Tuning a nanobody against a PadR family regulator

The starting design is a nanobody that sits against a PadR family transcriptional regulator from Bacteroidota, using all three CDR loops and part of its framework. All structures and binding outcomes here are computed, not measured.

Target sequence: MFSNEILKGTIKPLIIKLISDNGRMYGYQIAQKVKELSSDNIILTEGALYPALHKLVDEGILVVESEQIGNRERKYYSLSRSQMQTATSKLDEVRQSIQILVQLFDIPQSVYDTK

Starting nanobody: EVQLVESGGGLVQAGGSLRLSCAASGFTSTPDEMDWYRQAPGKQRVVVASIFKGGDTDYSNSVKGRFTISRDNAKNTVYLQMNSLKPEDTAVYYCAAHSYNSRAGKYEYYWGQGTQVTVSS

Structure prediction before any mutation:
Amino acid sequence: MFSNEILKGTIKPLIIKLISDNGRMYGYQIAQKVKELSSDNIILTEGALYPALHKLVDEGILVVESEQIGNRERKYYSLSRSQMQTATSKLDEVRQSIQILVQLFDIPQSVYDTK
Amino acid sequence: EVQLVESGGGLVQAGGSLRLSCAASGFTSTPDEMDWYRQAPGKQRVVVASIFKGGDTDYSNSVKGRFTISRDNAKNTVYLQMNSLKPEDTAVYYCAAHSYNSRAGKYEYYWGQGTQVTVSS
Repeated sequence: MFSNEILKGTIKPLIIKLISDNGRMYGYQIAQKVKELSSDNIILTEGALYPALHKLVDEGILVVESEQIGNRERKYYSLSRSQMQTATSKLDEVRQSIQILVQLFDIPQSVYDTK
Repeated sequence: EVQLVESGGGLVQAGGSLRLSCAASGFTSTPDEMDWYRQAPGKQRVVVASIFKGGDTDYSNSVKGRFTISRDNAKNTVYLQMNSLKPEDTAVYYCAAHSYNSRAGKYEYYWGQGTQVTVSS
């Protein structure tokens, strides 16, 4: 089970990472992708996901656009082109923090690495 | 080449049942969502049922309890079981898939050609 405390501190960079990798995504799609990539260990609730999305939009890191699919309106989130450096910096901060934590917790690193 | 091919439409009396099938081919990865839409003459195309990669489903209020969407990953096929059919269900039914288009660099919707369902009173 993934730590809720660690998730709270990393949900925004996680969203940035997913959208960077996949292009625009809608909210439910983000939650499903996190569930898939974490092998069901991370389940993003609506109560966790949408406040994080709103915060990233308010900060200008994400932009939202609506698309009409039949009678359905779908809100897509994408990275702001003007804030790409900010997004990259947030991802780098998380990566560096994880490397420090790996050292501090004496976590052995696998010899095989998949990208 | 991505293809969605619907089948199973036809004429049925009110109160009857039909099962629609949508055979999917040409996707490089499993779509994150597959849907059934319907379009009655002169009206907009409306979503009827959705099934997501994780197995969750969603239904419009007008069909909830009567229609069931399901997926057979081995056959790459999505079904719509339609029970207790009403004349209001008469429409062209379209299969749709939401999947990553690597050439466009984004997720897009793909559509089938549609299958006619006619419910007589």

Numbering is sequential along each chain, not by an antibody scheme. The binder's Glu33 forms salt bridges with target strand residues Arg72 and Arg74, and its Asp35 also pairs with Arg72. The framework lies against the target's Ile69 and Asn71, while CDR2 and CDR3 reach helical target residues including Tyr28 and Gln29. Each round mutates the working design, the best so far.

1. Q: The binder's Tyr107, in CDR3, rests against the target's Asn22 and Gln29. How does Y107I change predicted binding? A: It erodes binding sharply and is dropped. The variant cannot be placed reliably, perhaps because a short, branched isoleucine cannot span the surface the ring covers.

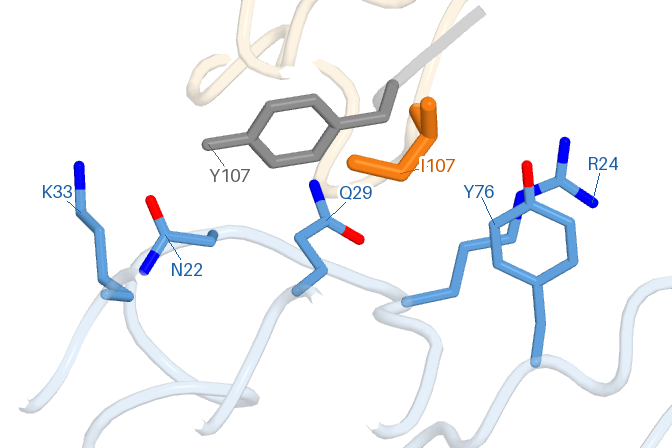
Y107I overlaid on the earlier pose, with the old side chain gray, the new one orange, and target residues including Asn22 and Gln29 blue. The close-ups each come from a single predicted structure, whose polar contacts are dashed; a bond that most other predictions lack is treated as absent in the text.

2. Q: The binder's Asp56, in CDR2, hydrogen-bonds to the target's Tyr28. Is the D56F variant predicted to bind more strongly or more weakly than the working design? A: Much more weakly, so Asp56 stays. No dependable pose emerges. Phenylalanine's side chain cannot accept that hydrogen bond, a likely cost.

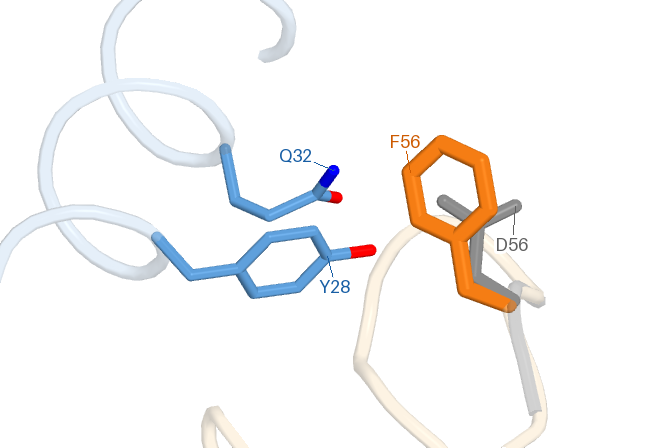
D56F laid onto the earlier pose, beside the target's Tyr28 and Gln32.

3. Q: The binder's Asp32, in CDR1, lies against the target's Gln29. Does D32S improve predicted binding? A: No, it is a large regression and is discarded. The new contacts are uncertain, but serine may be too short to preserve the fit against the helix.

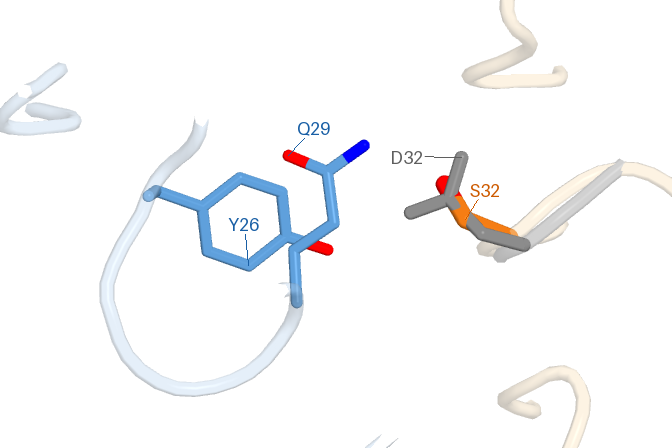
D32S on the earlier pose, near the target's Tyr26 and Gln29.

4. Q: The binder's His98, in CDR3, touches the target's Tyr26 and Tyr76 and hydrogen-bonds to the latter. How does H98V alter recognition? A: Predicted recognition worsens greatly, and histidine stays. The pose is unresolved. Valine has neither a flat ring nor a polar group, and these tyrosines probably favor both.

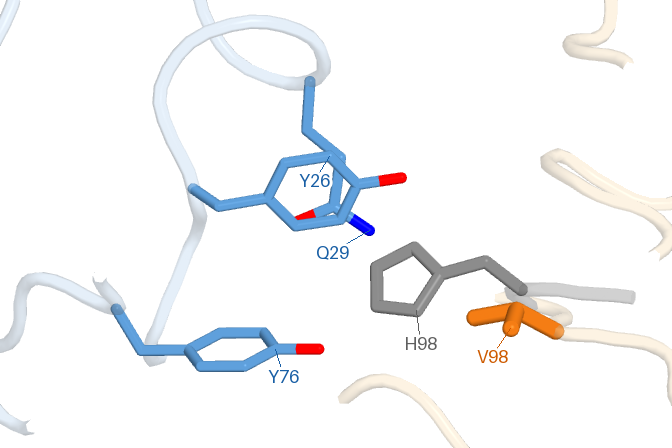
H98V with the target's Tyr26, Gln29 and Tyr76.

5. Q: D56G removes the CDR2 side chain that bonds to the target's Tyr28. Does it tighten or loosen the modelled complex? A: It loosens it greatly and is rejected. No clear arrangement is found. With both bulky and minimal replacements failing, the missing carboxylate is a likelier cause than size.

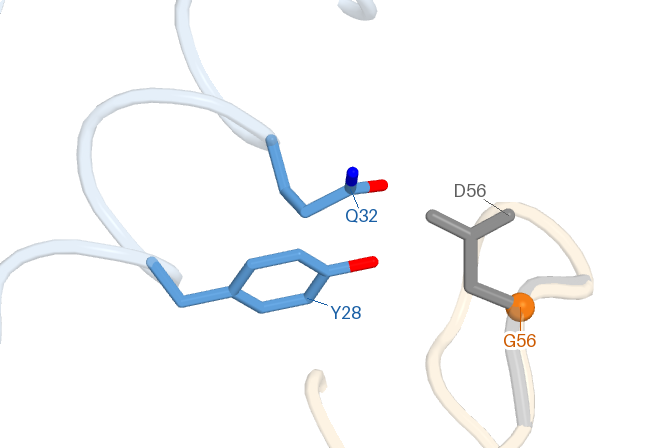
D56G superimposed on the earlier pose, by the target's Tyr28 and Gln32.

6. Q: The binder's Asp32 meets the target's Gln29, and its His98 meets the target's Tyr26 and Tyr76. What does D32S+H98I do to binding? A: Predicted binding falls steeply, and neither mutation is kept. The placement is uncertain. D32S is already harmful alone, so the share due to H98I is unknown.

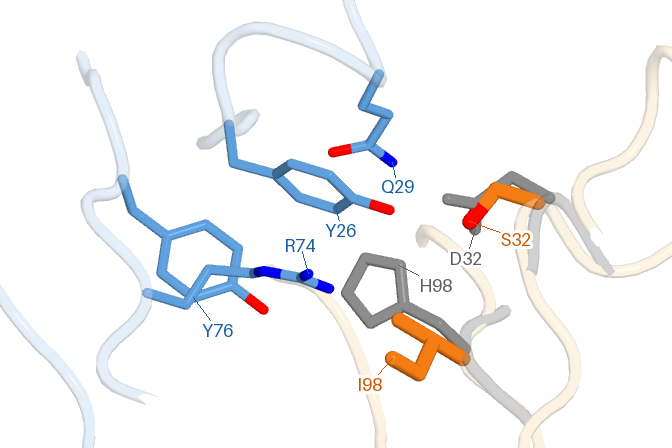
D32S+H98I on the earlier pose, with the target's Tyr26, Gln29, Arg74 and Tyr76.

7. Q: The binder's Ala104, in CDR3, makes no lasting contact with the target. Does A104T give a stronger or a weaker binder? A: A far weaker one in the prediction, so alanine stays. There is no trustworthy pose, and contacts do not explain the loss. Branched threonine might disturb the loop's shape.

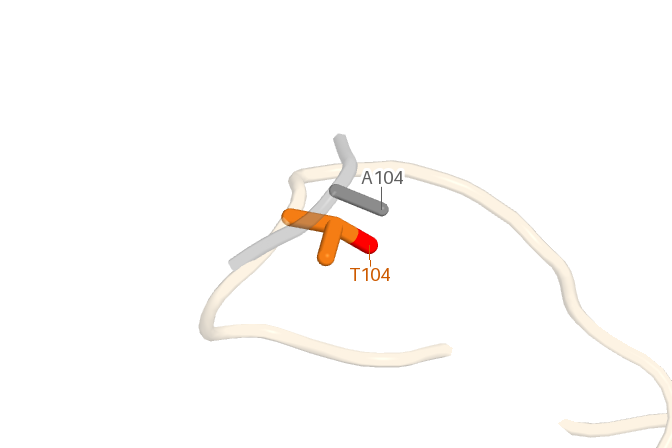
A104T on the earlier pose, with no target residue near enough to draw.

8. Q: Y107W enlarges the CDR3 ring that lies against the target's Asn22 and Gln29. Is predicted binding improved? A: No, it regresses, though less than with isoleucine, and tyrosine stays. The geometry is again uncertain. An aromatic ring may preserve part of the fit, with tyrosine's size or hydroxyl suiting the site better.

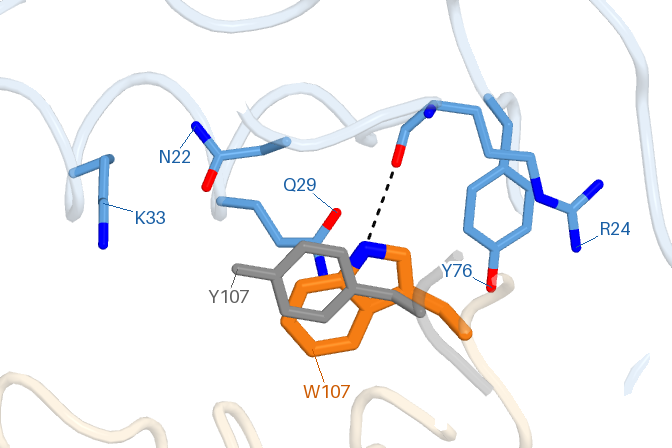
Y107W among the target's Asn22, Arg24, Gln29, Lys33 and Tyr76.

9. Q: The binder's Tyr109, in CDR3, leans on the target's Ile69 and hydrogen-bonds to its Arg74. How does Y109D affect recognition? A: Modelled recognition becomes much worse, and the mutation is dropped. Its contacts cannot be assigned. Aspartate could attract arginine, but probably lacks the reach and nonpolar surface to replace tyrosine.

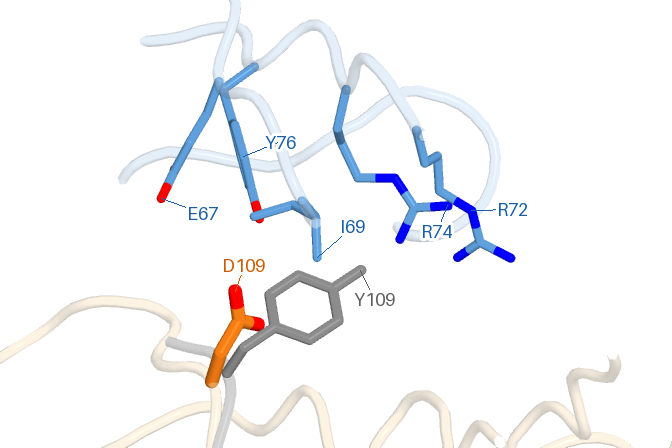
Y109D overlaid on the earlier pose, near the target's Glu67, Ile69 and Arg74.

10. Q: The binder's Ser50, in CDR2, hydrogen-bonds to the target's Arg72. Does S50D make the computed complex tighter or looser? A: Much looser, so serine stays. No convincing pose results. That arginine already pairs with the binder's Glu33 and Asp35, so another acid may crowd like charges together.

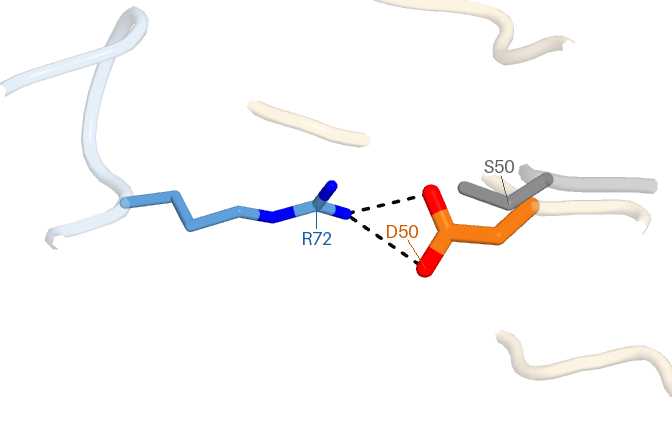
S50D beside the target's Arg72.

11. Q: The binder's Glu33, in CDR1, bonds to the target's Tyr26, Arg72 and Arg74, while its Tyr109 meets the target's Ile69 and Arg74. How does E33S+Y109I change binding? A: It is predicted to erode binding severely and is discarded. The variant has no reliable placement. Losing salt bridges and a tyrosine hydroxyl could both hurt, but their effects cannot be separated.

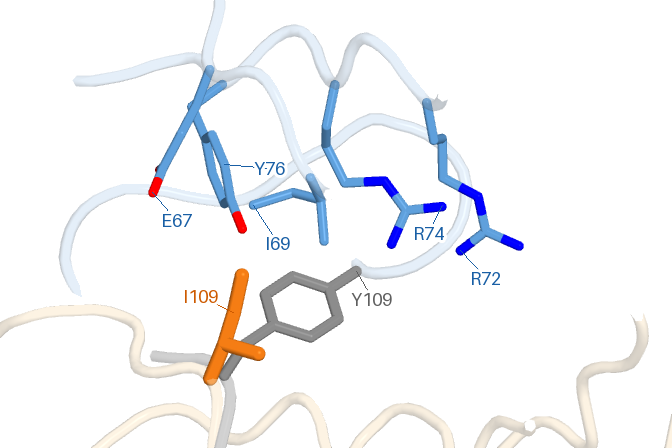
Y109I on the earlier pose, with the target's Ile69, Arg72 and Arg74.

12. Q: The binder's Lys106, in CDR3, lies against the target's Arg24 despite their shared positive charge. Is the K106R variant a stronger or a weaker binder? A: A much stronger one by prediction, and it becomes the working design. Arg106 keeps the same contact and the same nearness of like charges, so these do not explain the gain. Possibly the flat guanidinium groups of the two arginines stack, which lysine's amine cannot do.

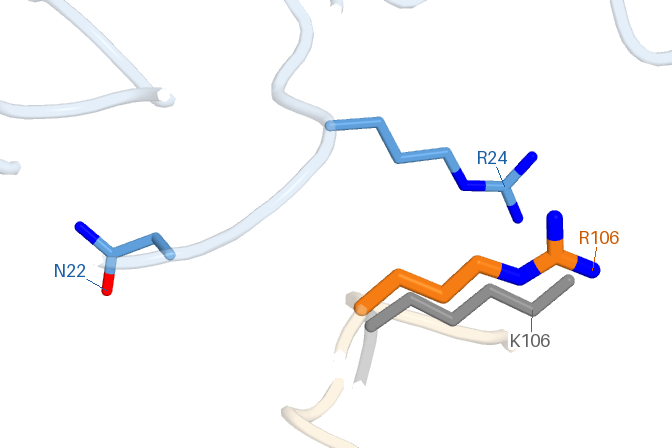
K106R next to the target's Asn22 and Arg24.

13. Q: The binder's Lys53, in CDR2, forms a salt bridge with the target's Glu36, and its Tyr109 touches the target's Ile69 and Arg74. Does K53L+Y109L improve on the working design? A: No, predicted binding regresses badly, and both mutations are dropped. The pose is in doubt. Leucine can reproduce neither polar interaction, so either change could be responsible.

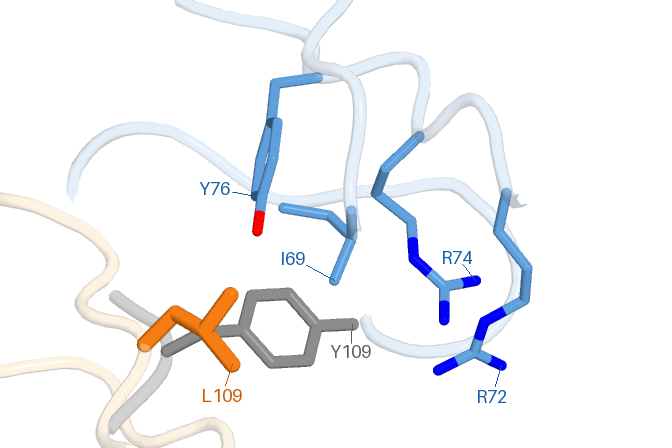
Y109L laid onto the earlier pose, by the target's Ile69, Arg72, Arg74 and Tyr76.

14. Q: In CDR3, His98 engages the target's Tyr26 and Tyr76, while the binder's Ser99 has no persistent target contact. How does H98L+S99H alter recognition? A: Predicted recognition deteriorates sharply, and neither is kept. No firm pose is obtained. Placing histidine one position along apparently does not make up for its removal, and may do harm of its own.

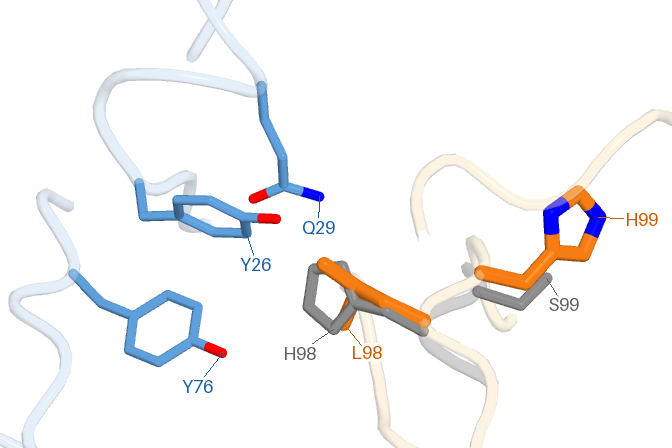
H98L+S99H with the target's Tyr26, Gln29 and Tyr76.

15. Q: In CDR2, Ser50 now only grazes the target's Arg72, and the binder's Phe52 rests on the target's Tyr28. Does S50Y+F52M tighten or loosen the modelled complex? A: It loosens it greatly and is rejected. The new contacts are unclear. Tyrosine may crowd the arginine, or methionine may be a poor substitute for ring-to-ring contact.

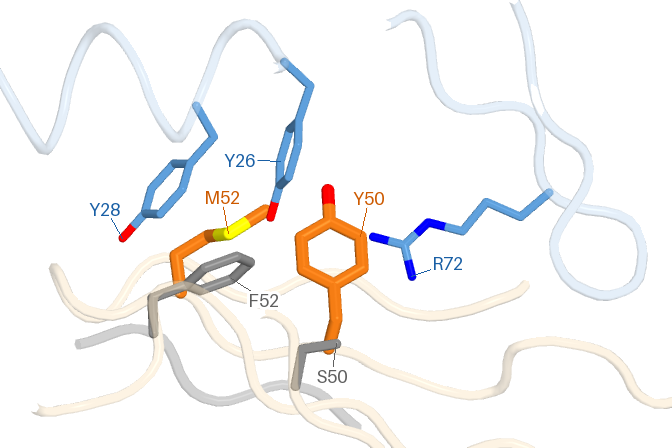
S50Y+F52M near the target's Tyr26, Tyr28 and Arg72.

16. Q: The binder's Asp56 bonds to the target's Tyr28, and its His98 meets the target's Tyr26 and Tyr76. What happens to binding with D56F+H98E? A: Computed binding drops heavily, and the pair is discarded. The arrangement is unresolved. D56F was damaging alone and could account for the loss, so glutamate's part is unknown.

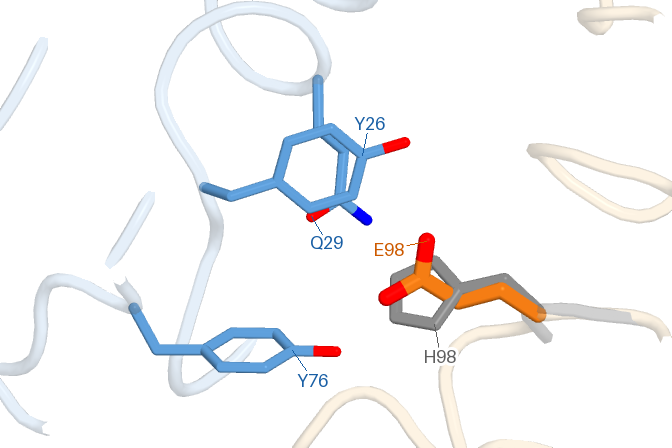
H98E on the earlier pose, beside the target's Tyr26, Gln29 and Tyr76.

17. Q: K53I replaces the CDR2 lysine that pairs with the target's Glu36. Is this variant expected to bind more strongly or more weakly? A: Far more weakly, so it is not adopted. Ile53 finds no stable target contact. The target's Arg72 gains a hydrogen bond from the binder's Ser50 but loses one from its Tyr37. The likely cost is giving up a salt bridge with no packing in return.

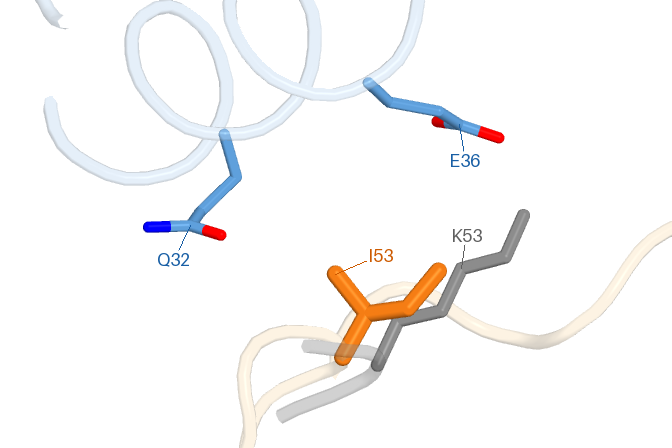
K53I with the target's Gln32 and Glu36.

18. Q: The binder's Lys53 pairs with the target's Glu36, while its Ser99, in CDR3, has no regular target partner. Does K53I+S99A improve predicted binding? A: Yes, greatly, and both mutations join the working design. Ile53 now lies against the target's Gln32 and Glu36. The binder's Phe52 and Gly54 backbone also engage Gln32, and its Ser50 hydrogen-bonds to the target's Arg72. Since K53I alone loses, S99A makes the difference in this background. Ala99 has no sustained target contact, so it may act through loop shape, letting CDR2 settle against the helix. S99A alone is untested.

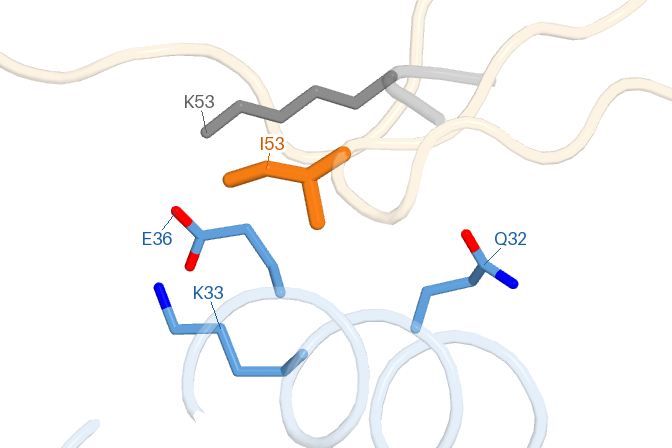
K53I beside the target's Gln32, Lys33 and Glu36.

The best design overall is K53I+S99A+K106R, predicted to bind far better than the start, with a confidently modelled interface.

Final nanobody: EVQLVESGGGLVQAGGSLRLSCAASGFTSTPDEMDWYRQAPGKQRVVVASIFIGGDTDYSNSVKGRFTISRDNAKNTVYLQMNSLKPEDTAVYYCAAHAYNSRAGRYEYYWGQGTQVTVSS

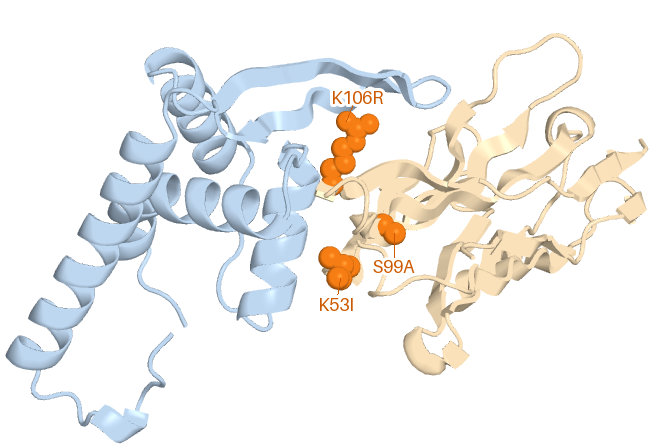
The whole final complex, with the target pale blue, the binder pale orange, and the side chains changed by K53I+S99A+K106R as orange spheres.

The predictions favor a binder that meets the target's Arg72 and Arg74 with the acids Glu33 and Asp35, supported by neutral hydroxyls at Tyr37, Ser50 and Tyr109. Binder rings supply much of the packing: His98 on the target's Tyr26 and Tyr76, Tyr107 on its Asn22 and Gln29, Phe52 on its Tyr28, and Tyr37, Tyr109 and Trp111 around its Ile69. The framework backbone at Arg45 and Val47 holds the target's Asn71.

They also favor aspartate at binder positions 32 and 56, the latter reaching the target's Tyr28, Gln32 and Lys35 in the final model, along with alanine at 104 and arginine over lysine at 106. Isoleucine at 53 is favored only together with alanine at 99. The changes to avoid, as modelled, are replacing the rings at 98, 107 or 109 with aliphatic or acidic side chains, enlarging 107 to tryptophan, adding an acid at 50, and removing a polar contact without gaining anything in its place.